# Designing a minibinder for Devosia chlorophyllide reductase

This site on chlorophyllide reductase from Devosia mixes greasy helical surface with polar side chains and exposed backbone. A binder must bury the former without stranding the latter. All structures and outcomes here are computed, and none has been tested experimentally.

Target, possibly a single domain: MSPALKPVLFAALLSLTPTLAVAQTASSTDTGMISIAQVFELAERADGDRGARMAVTAYLAALGETTRALLQQAEARGISPVRCNTDISLTKHSVLEALHAAAPDSARWSNTPATPIIVADMFDRAGCL

Starting 74-residue binder: SEEEVRELIRELRETKRRLLEKADPENERLVRIALNALIYAARTGALSVPMVRGAMEGVVLAFKRVLGIDLDDD

Predicted complex (target, then binder):
Amino acid sequence: MSPALKPVLFAALLSLTPTLAVAQTASSTDTGMISIAQVFELAERADGDRGARMAVTAYLAALGETTRALLQQAEARGISPVRCNTDISLTKHSVLEALHAAAPDSARWSNTPATPIIVADMFDRAGCL
Amino acid sequence: SEEEVRELIRELRETKRRLLEKADPENERLVRIALNALIYAARTGALSVPMVRGAMEGVVLAFKRVLGIDLDDD
Repeated sequence: MSPALKPVLFAALLSLTPTLAVAQTASSTDTGMISIAQVFELAERADGDRGARMAVTAYLAALGETTRALLQQAEARGISPVRCNTDISLTKHSVLEALHAAAPDSARWSNTPATPIIVADMFDRAGCL
Repeated sequence: SEEEVRELIRELRETKRRLLEKADPENERLVRIALNALIYAARTGALSVPMVRGAMEGVVLAFKRVLGIDLDDD
């Protein structure tokens, strides 16, 4: 004597999807800014693609070296409004960690600007107040 | 495309001009270094348009956080 069993209804394989050769390239946001998805894609490709690795490195350097130079100059002049416990540092690892923490839902990645999250995390990791 | 790159360079030059207007004299060199590097990256194709635009956004945010310069004014 069994109570009603849950129906075991497997939808037939929805489709024999053709093997599309289309490379999946992540989109920028609706405003044309680099998205979380794009940063993830480039960072993943960086391990095996010199162009992607150079691009990620240049992007992170633009953010990190500019910030470091600003802080160093302000401190040398005695006018720094920001005090940090450590030097500014951006790595592929810290960026991926920050993006995952800020946007755990992958549905949001294609239209979420990556850069504000990366910059905020950069200051937070350095302990800047 | 070439049109996208030209528009991006125009945006970078305008951002550079706006930052130079608000930066004190000691920071003018840093503005030129950062924005000229991005213009170079855009012109040569070293970075894609979204990457350069993202880096420009990040530079603007760094100037805002460190020096209080705000380009969102009217």

Each trial mutates the reference, meaning the best binder so far.

## Trial 1

Problem: Binder A62 touches target T67, while binder R65 meets target F123 and hydrogen-bonds to the C128 backbone. Should A62→L with R65→W be avoided?

Solution: Yes, predicted binding drops sharply, and no reliable pose emerges. Added bulk or the lost hydrogen bond could be responsible, but neither mutation can be blamed alone.

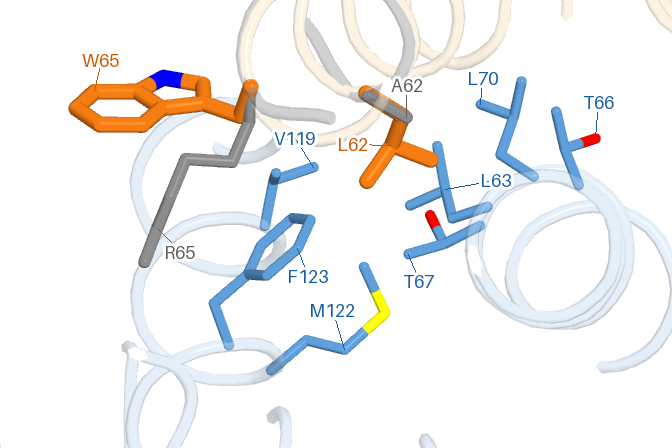
A62→L and R65→W overlaid on the reference pose near target T67 and F123, with old side chains gray, new ones orange and target residues blue. Only one of the repeated predictions is pictured each time, with dashes for its possible hydrogen bonds; the text follows the consensus of the predictions, so the two can differ.

## Trial 2

Problem: Binder L61, in helix 3, rests against target P116 and V119. Does L61→N weaken or strengthen binding?

Solution: It greatly weakens predicted binding, leaving the pose uncertain. A polar amide probably suits this greasy patch poorly.

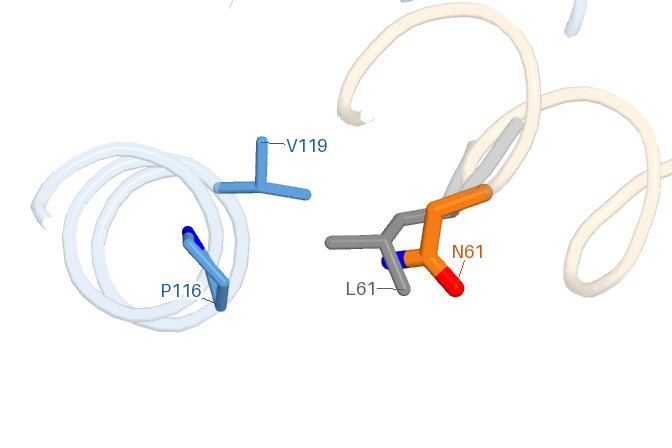
L61→N beside target P116 and V119.

## Trial 3

Problem: Binder loop residue D24 forms a salt bridge with target R77. Does D24→Q leave the target more firmly bound?

Solution: No, less firmly in the model. Glutamine hydrogen-bonds to R77, but losing the charge pair apparently matters in this design, despite new contacts elsewhere.

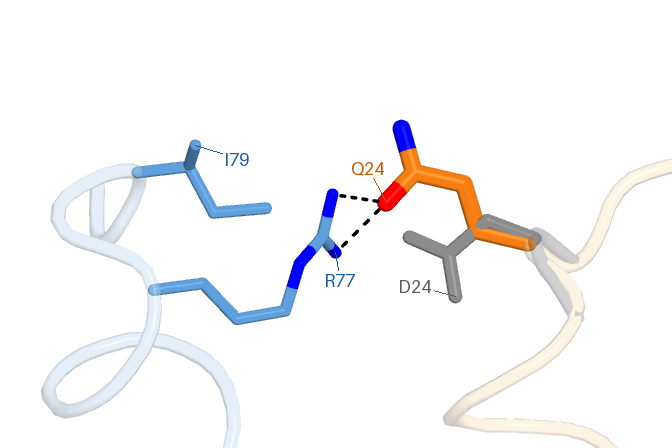
D24→Q near target R77 and I79, with the old binder overlaid on the new pose.

## Trial 4

Problem: Binder N27, in helix 2, only grazes target L70, Q73 and R77. Does the binder do better with N27→D?

Solution: Yes, predicted binding is far better, and this becomes the reference. Aspartate hydrogen-bonds to target Q73 and forms a salt bridge with R77, so charge complementarity likely explains the gain. Helix 2 also picks up target P7 and F10.

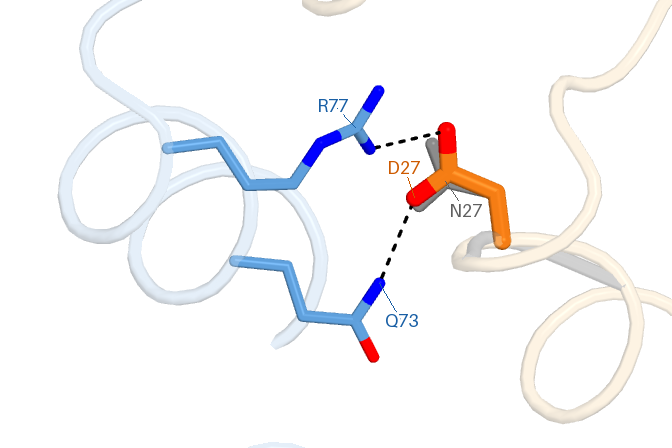
N27→D near target Q73 and R77, with the old binder overlaid on the new pose.

## Trial 5

Problem: Binder M51, in helix 3, nestles among target I34, L42, A55 and Y59. Evaluate M51→F: better, worse or equivalent?

Solution: A worse binder, as modelled. The ring reaches target Q38 and V39 but leaves A55, and helix 2 loses target P7 and F10. Flexible methionine may fit this pocket better.

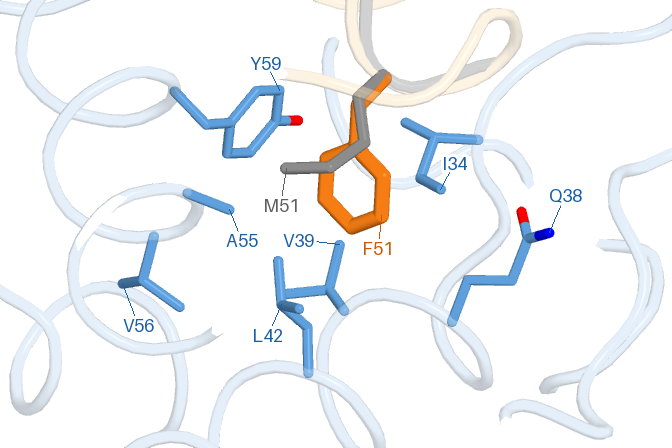
M51→F among target I34, Q38, V39, L42, A55 and Y59.

## Trial 6

Problem: Binder D24 pairs with target R77, and the backbone of binder G54 hydrogen-bonds to target T115. Is D24→S with G54→R a good or bad idea?

Solution: A bad idea: predicted binding falls steeply, with no dependable pose. The lost charge, crowding at position 54, or both could be responsible.

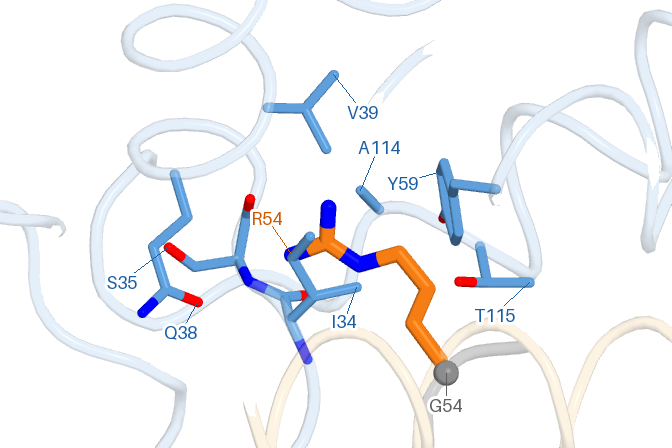
G54→R overlaid on the reference pose near target I34, Y59 and T115.

## Trial 7

Problem: Binder F63, in helix 3, leans on target L70. Should F63→Y be avoided?

Solution: Yes, predicted binding drops sharply. Tyrosine still touches L70, though helix 2 loses target P7. Burying the hydroxyl may be costly, but the contacts do not explain so large a loss.

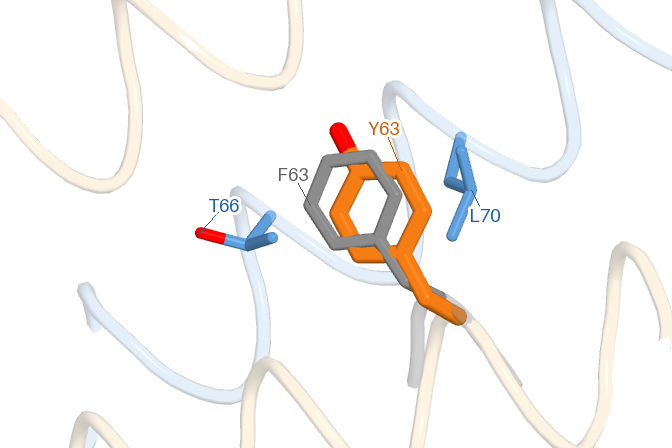
F63→Y beside target T66 and L70.

## Trial 8

Problem: Binder I33, in helix 2, touches target P7. Does I33→L weaken or strengthen binding?

Solution: Neither; predicted binding is steady, and the reference stands. Leucine makes no lasting target contact, suggesting that touching P7 contributes little.

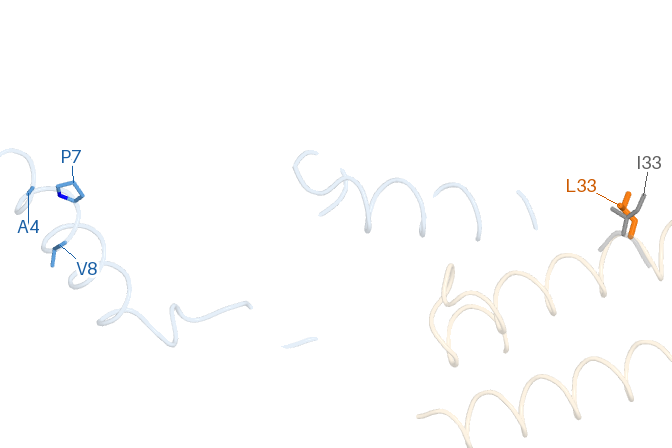
I33→L near target A4, P7 and V8.

## Trial 9

Problem: Binder G54, in helix 3, hydrogen-bonds through its backbone to target T115. Does G54→F leave the target more firmly bound?

Solution: No, far less firmly in the model, which finds no convincing pose. Together with trial 6, this suggests that the helix lies too close here to admit a large side chain.

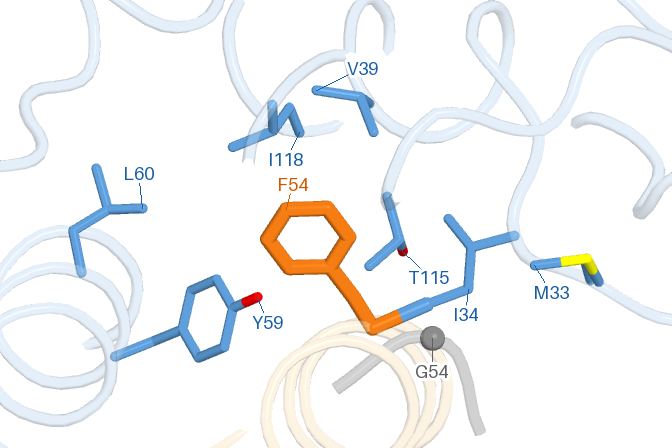
G54→F near target I34, Y59, T115 and I118.

## Trial 10

Problem: Binder loop residue S48 hydrogen-bonds to target Q24. Does the binder do better with S48→Y?

Solution: No, predicted binding is worse. Tyrosine keeps the hydrogen bond and adds packing against target Q24 and L42, so the contacts leave the loss unexplained.

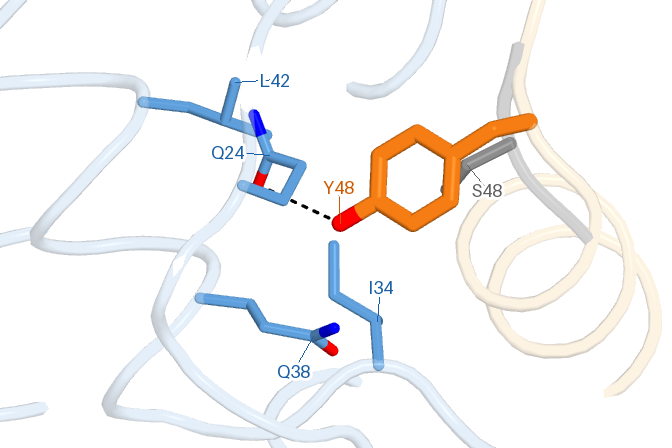
S48→Y near target Q24 and L42.

## Trial 11

Problem: Binder A41, in helix 2, touches target L14. Evaluate A41→L: better, worse or equivalent?

Solution: A better binder by prediction, and the new reference. Leucine reaches target A58, while helix 2 gives up contacts with target P7, F10 and S15. The longer side chain probably fills space beside the small alanine.

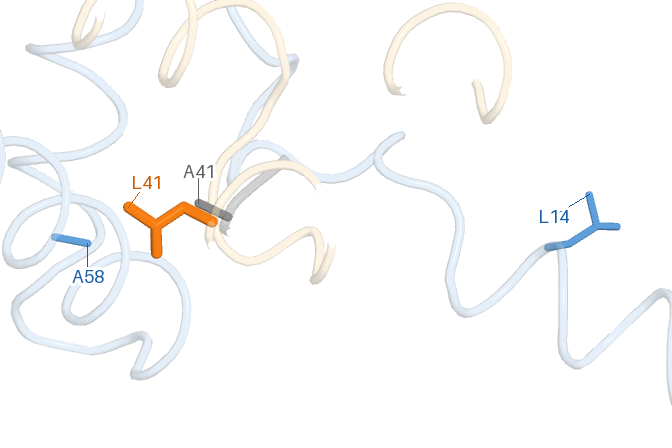
A41→L with target L14 and A58.

## Trial 12

Problem: Binder D24 lies against target R77 in a salt bridge. Is D24→E a good or bad idea?

Solution: Neither; predicted binding holds and the reference stays. Glutamate scarcely reaches R77. Unlike glutamine in trial 3, it keeps the charge, and binder D27 may now make the direct bridge dispensable.

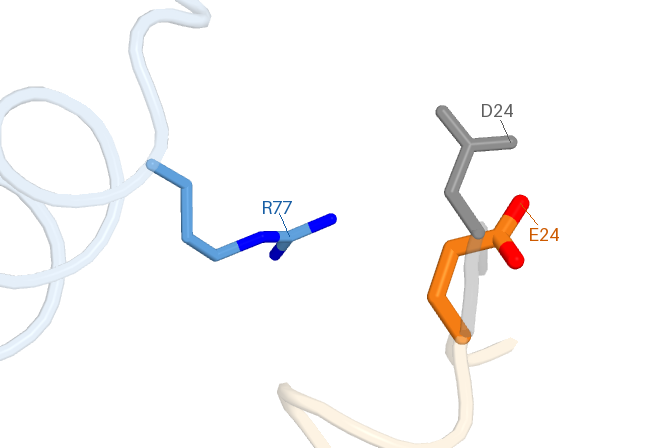
D24→E beside target R77.

## Trial 13

Problem: Binder M51 fills the pocket lined by target I34, L42, A55 and Y59. Should M51→D be avoided?

Solution: Yes, predicted binding collapses, and the pose becomes unreliable. Burying a short, charged side chain among nonpolar groups is probably expensive.

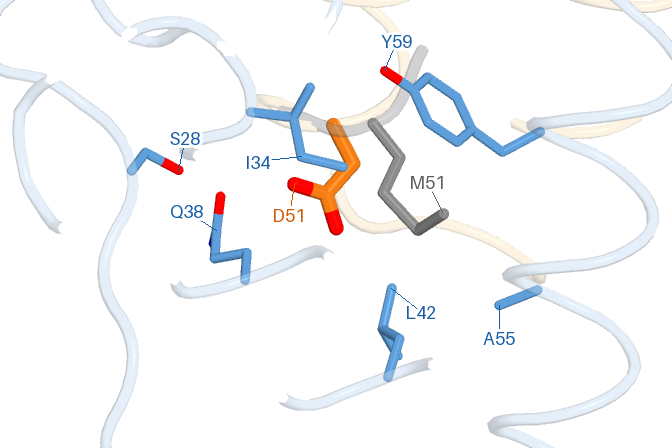
M51→D among target I34, L42, A55 and Y59.

## Trial 14

Problem: Binder A37, in helix 2, has no persistent target contact, and binder A62, in helix 3, just brushes target T67 and L70. Does A37→R with A62→L weaken or strengthen binding?

Solution: The pair strengthens predicted binding and is carried forward. Arginine forms a salt bridge with target E65, hydrogen-bonds to the target's A61 backbone and touches the target's A62. Leucine settles among target L63, T66, T67 and F123. Binder R53 and R65 lose their hydrogen bonds to target backbone.

Charge pairing and fuller packing may both help, but their shares cannot be separated. Leucine's fit here casts suspicion on R65→W in trial 1, although the surrounding binder has changed.

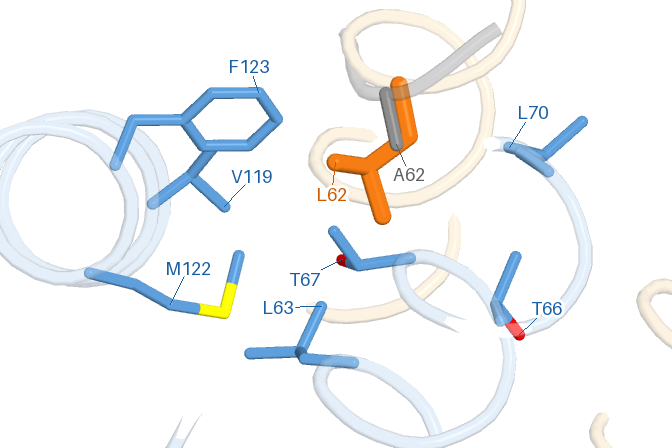
A62→L among target L63, T66, T67 and F123.

## Trial 15

Problem: Binder L30, in helix 2, covers target A69, L70 and Q73. Does L30→Y leave the target more firmly bound?

Solution: No, about as firmly in the model, so leucine stays. Tyrosine keeps those neighbors and hydrogen-bonds to Q73, while binder V59 loses target T66. The changes may cancel.

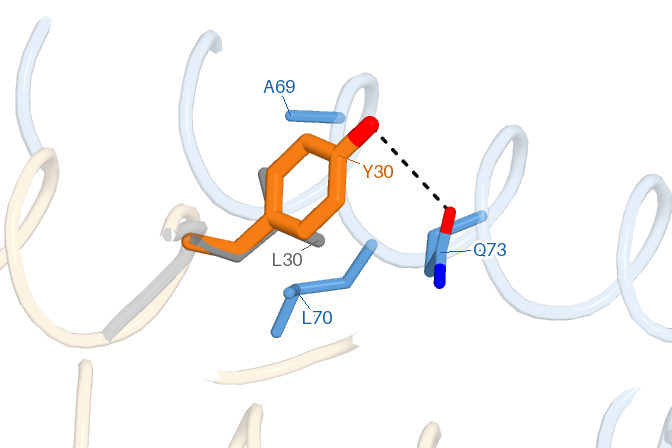
L30→Y against target A69, L70 and Q73.

## Trial 16

Problem: Binder L30 again starts against target A69, L70 and Q73. Does the binder do better with L30→F?

Solution: No, predicted binding is about the same, and the reference stands. Phenylalanine covers the same patch, and binder V59 again loses target T66. Matching tyrosine's outcome suggests that its hydrogen bond adds little.

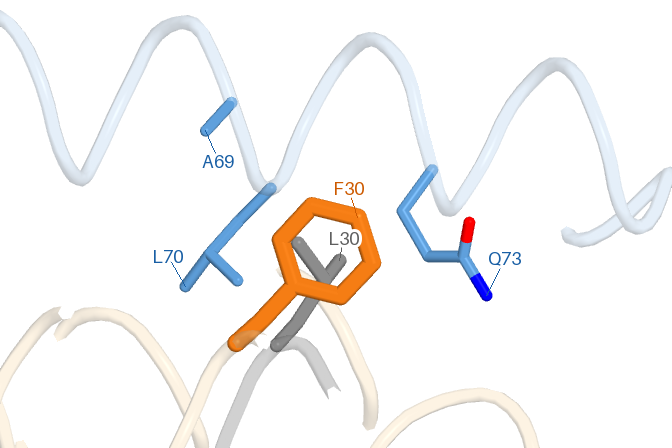
L30→F against target A69, L70 and Q73.

## Trial 17

Problem: Binder E57, in helix 3, lies against target M33 and P116. Evaluate E57→Y: better, worse or equivalent?

Solution: Equivalent by prediction, so it is not kept. Tyrosine touches the same residues, while binder S48 loses its bond to target Q24. Packing here apparently needs no charge.

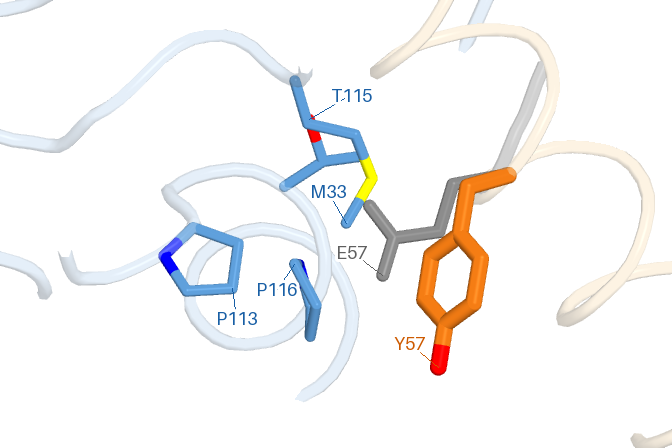
E57→Y near target M33 and P116.

## Trial 18

Problem: Binder L41 contacts target A58. Is L41→M a good or bad idea?

Solution: Neither; predicted binding holds, and leucine remains. Methionine also reaches A58, while nearby hydrogen bonds are lost and gained. Either side chain seems long enough, where alanine falls short.

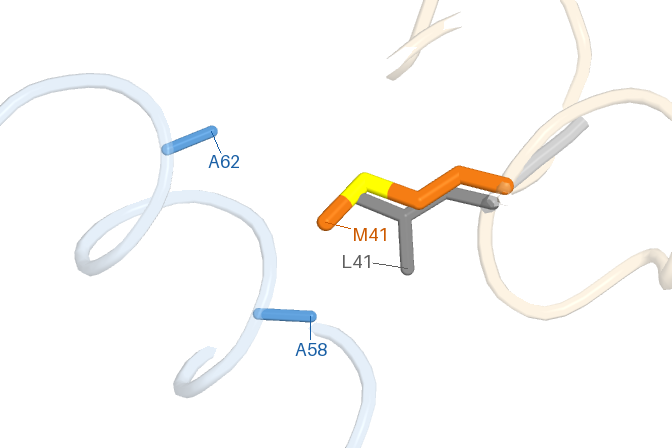
L41→M near target A58 and A62.

## Trial 19

Problem: Binder E26, in helix 2, forms a salt bridge with target R77 and a backbone hydrogen bond to target Q73. Should E26→D be avoided?

Solution: Not necessarily; it is predicted to be neutral, and the reference stays. The shorter acid keeps the backbone bond but loses R77, which binder D24 and D27 probably still satisfy.

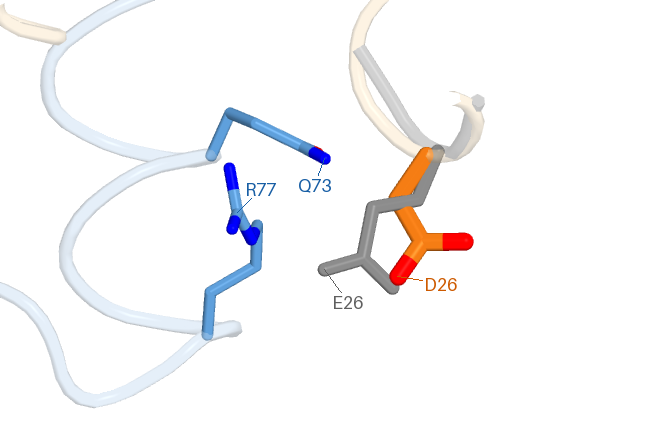
E26→D near target Q73 and R77.

## What this target wants

The best design comes from trial 14 and carries N27→D, A37→R, A41→L and A62→L. It is predicted to bind far better than the start, with a confidently modelled interface.

Final binder: SEEEVRELIRELRETKRRLLEKADPEDERLVRIALNRLIYLARTGALSVPMVRGAMEGVVLLFKRVLGIDLDDD

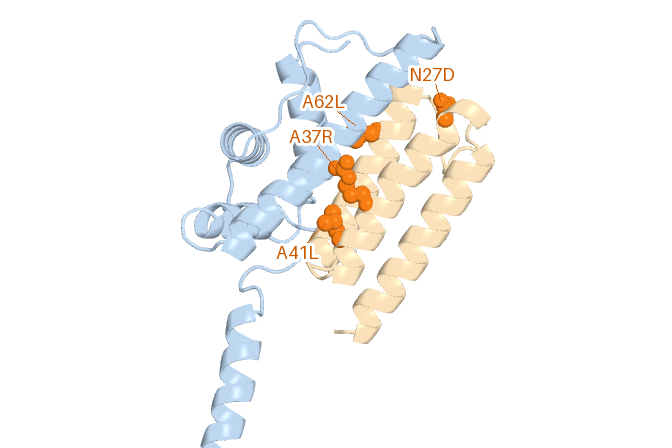
The final complex, with the target pale blue, the binder pale orange and side chains that differ from the start as orange spheres.

The predictions favor a nonpolar core along binder helix 3: methionine at 51 in the target's I34/L42/Y59 pocket, leucine at 61 against target V119, and phenylalanine at 63 against target L70. Glycine at 54 appears to allow the close approach to target T115. On helix 2, leucine or methionine at 41 suits target A58.

They also favor acids around target R77, especially aspartate at binder position 27, with some latitude in length at 24 and 26. Arginine at 37, facing target E65, and leucine at 62, near target F123, are supported only as a pair. Binder positions 30 and 57 accept aromatic rings without benefit.

The predictions argue against bulk at binder position 54, asparagine at 61, aspartate or phenylalanine at 51, and tyrosine at 48 or 63. They also caution against removing the charge at 24 and, less certainly, against tryptophan at 65.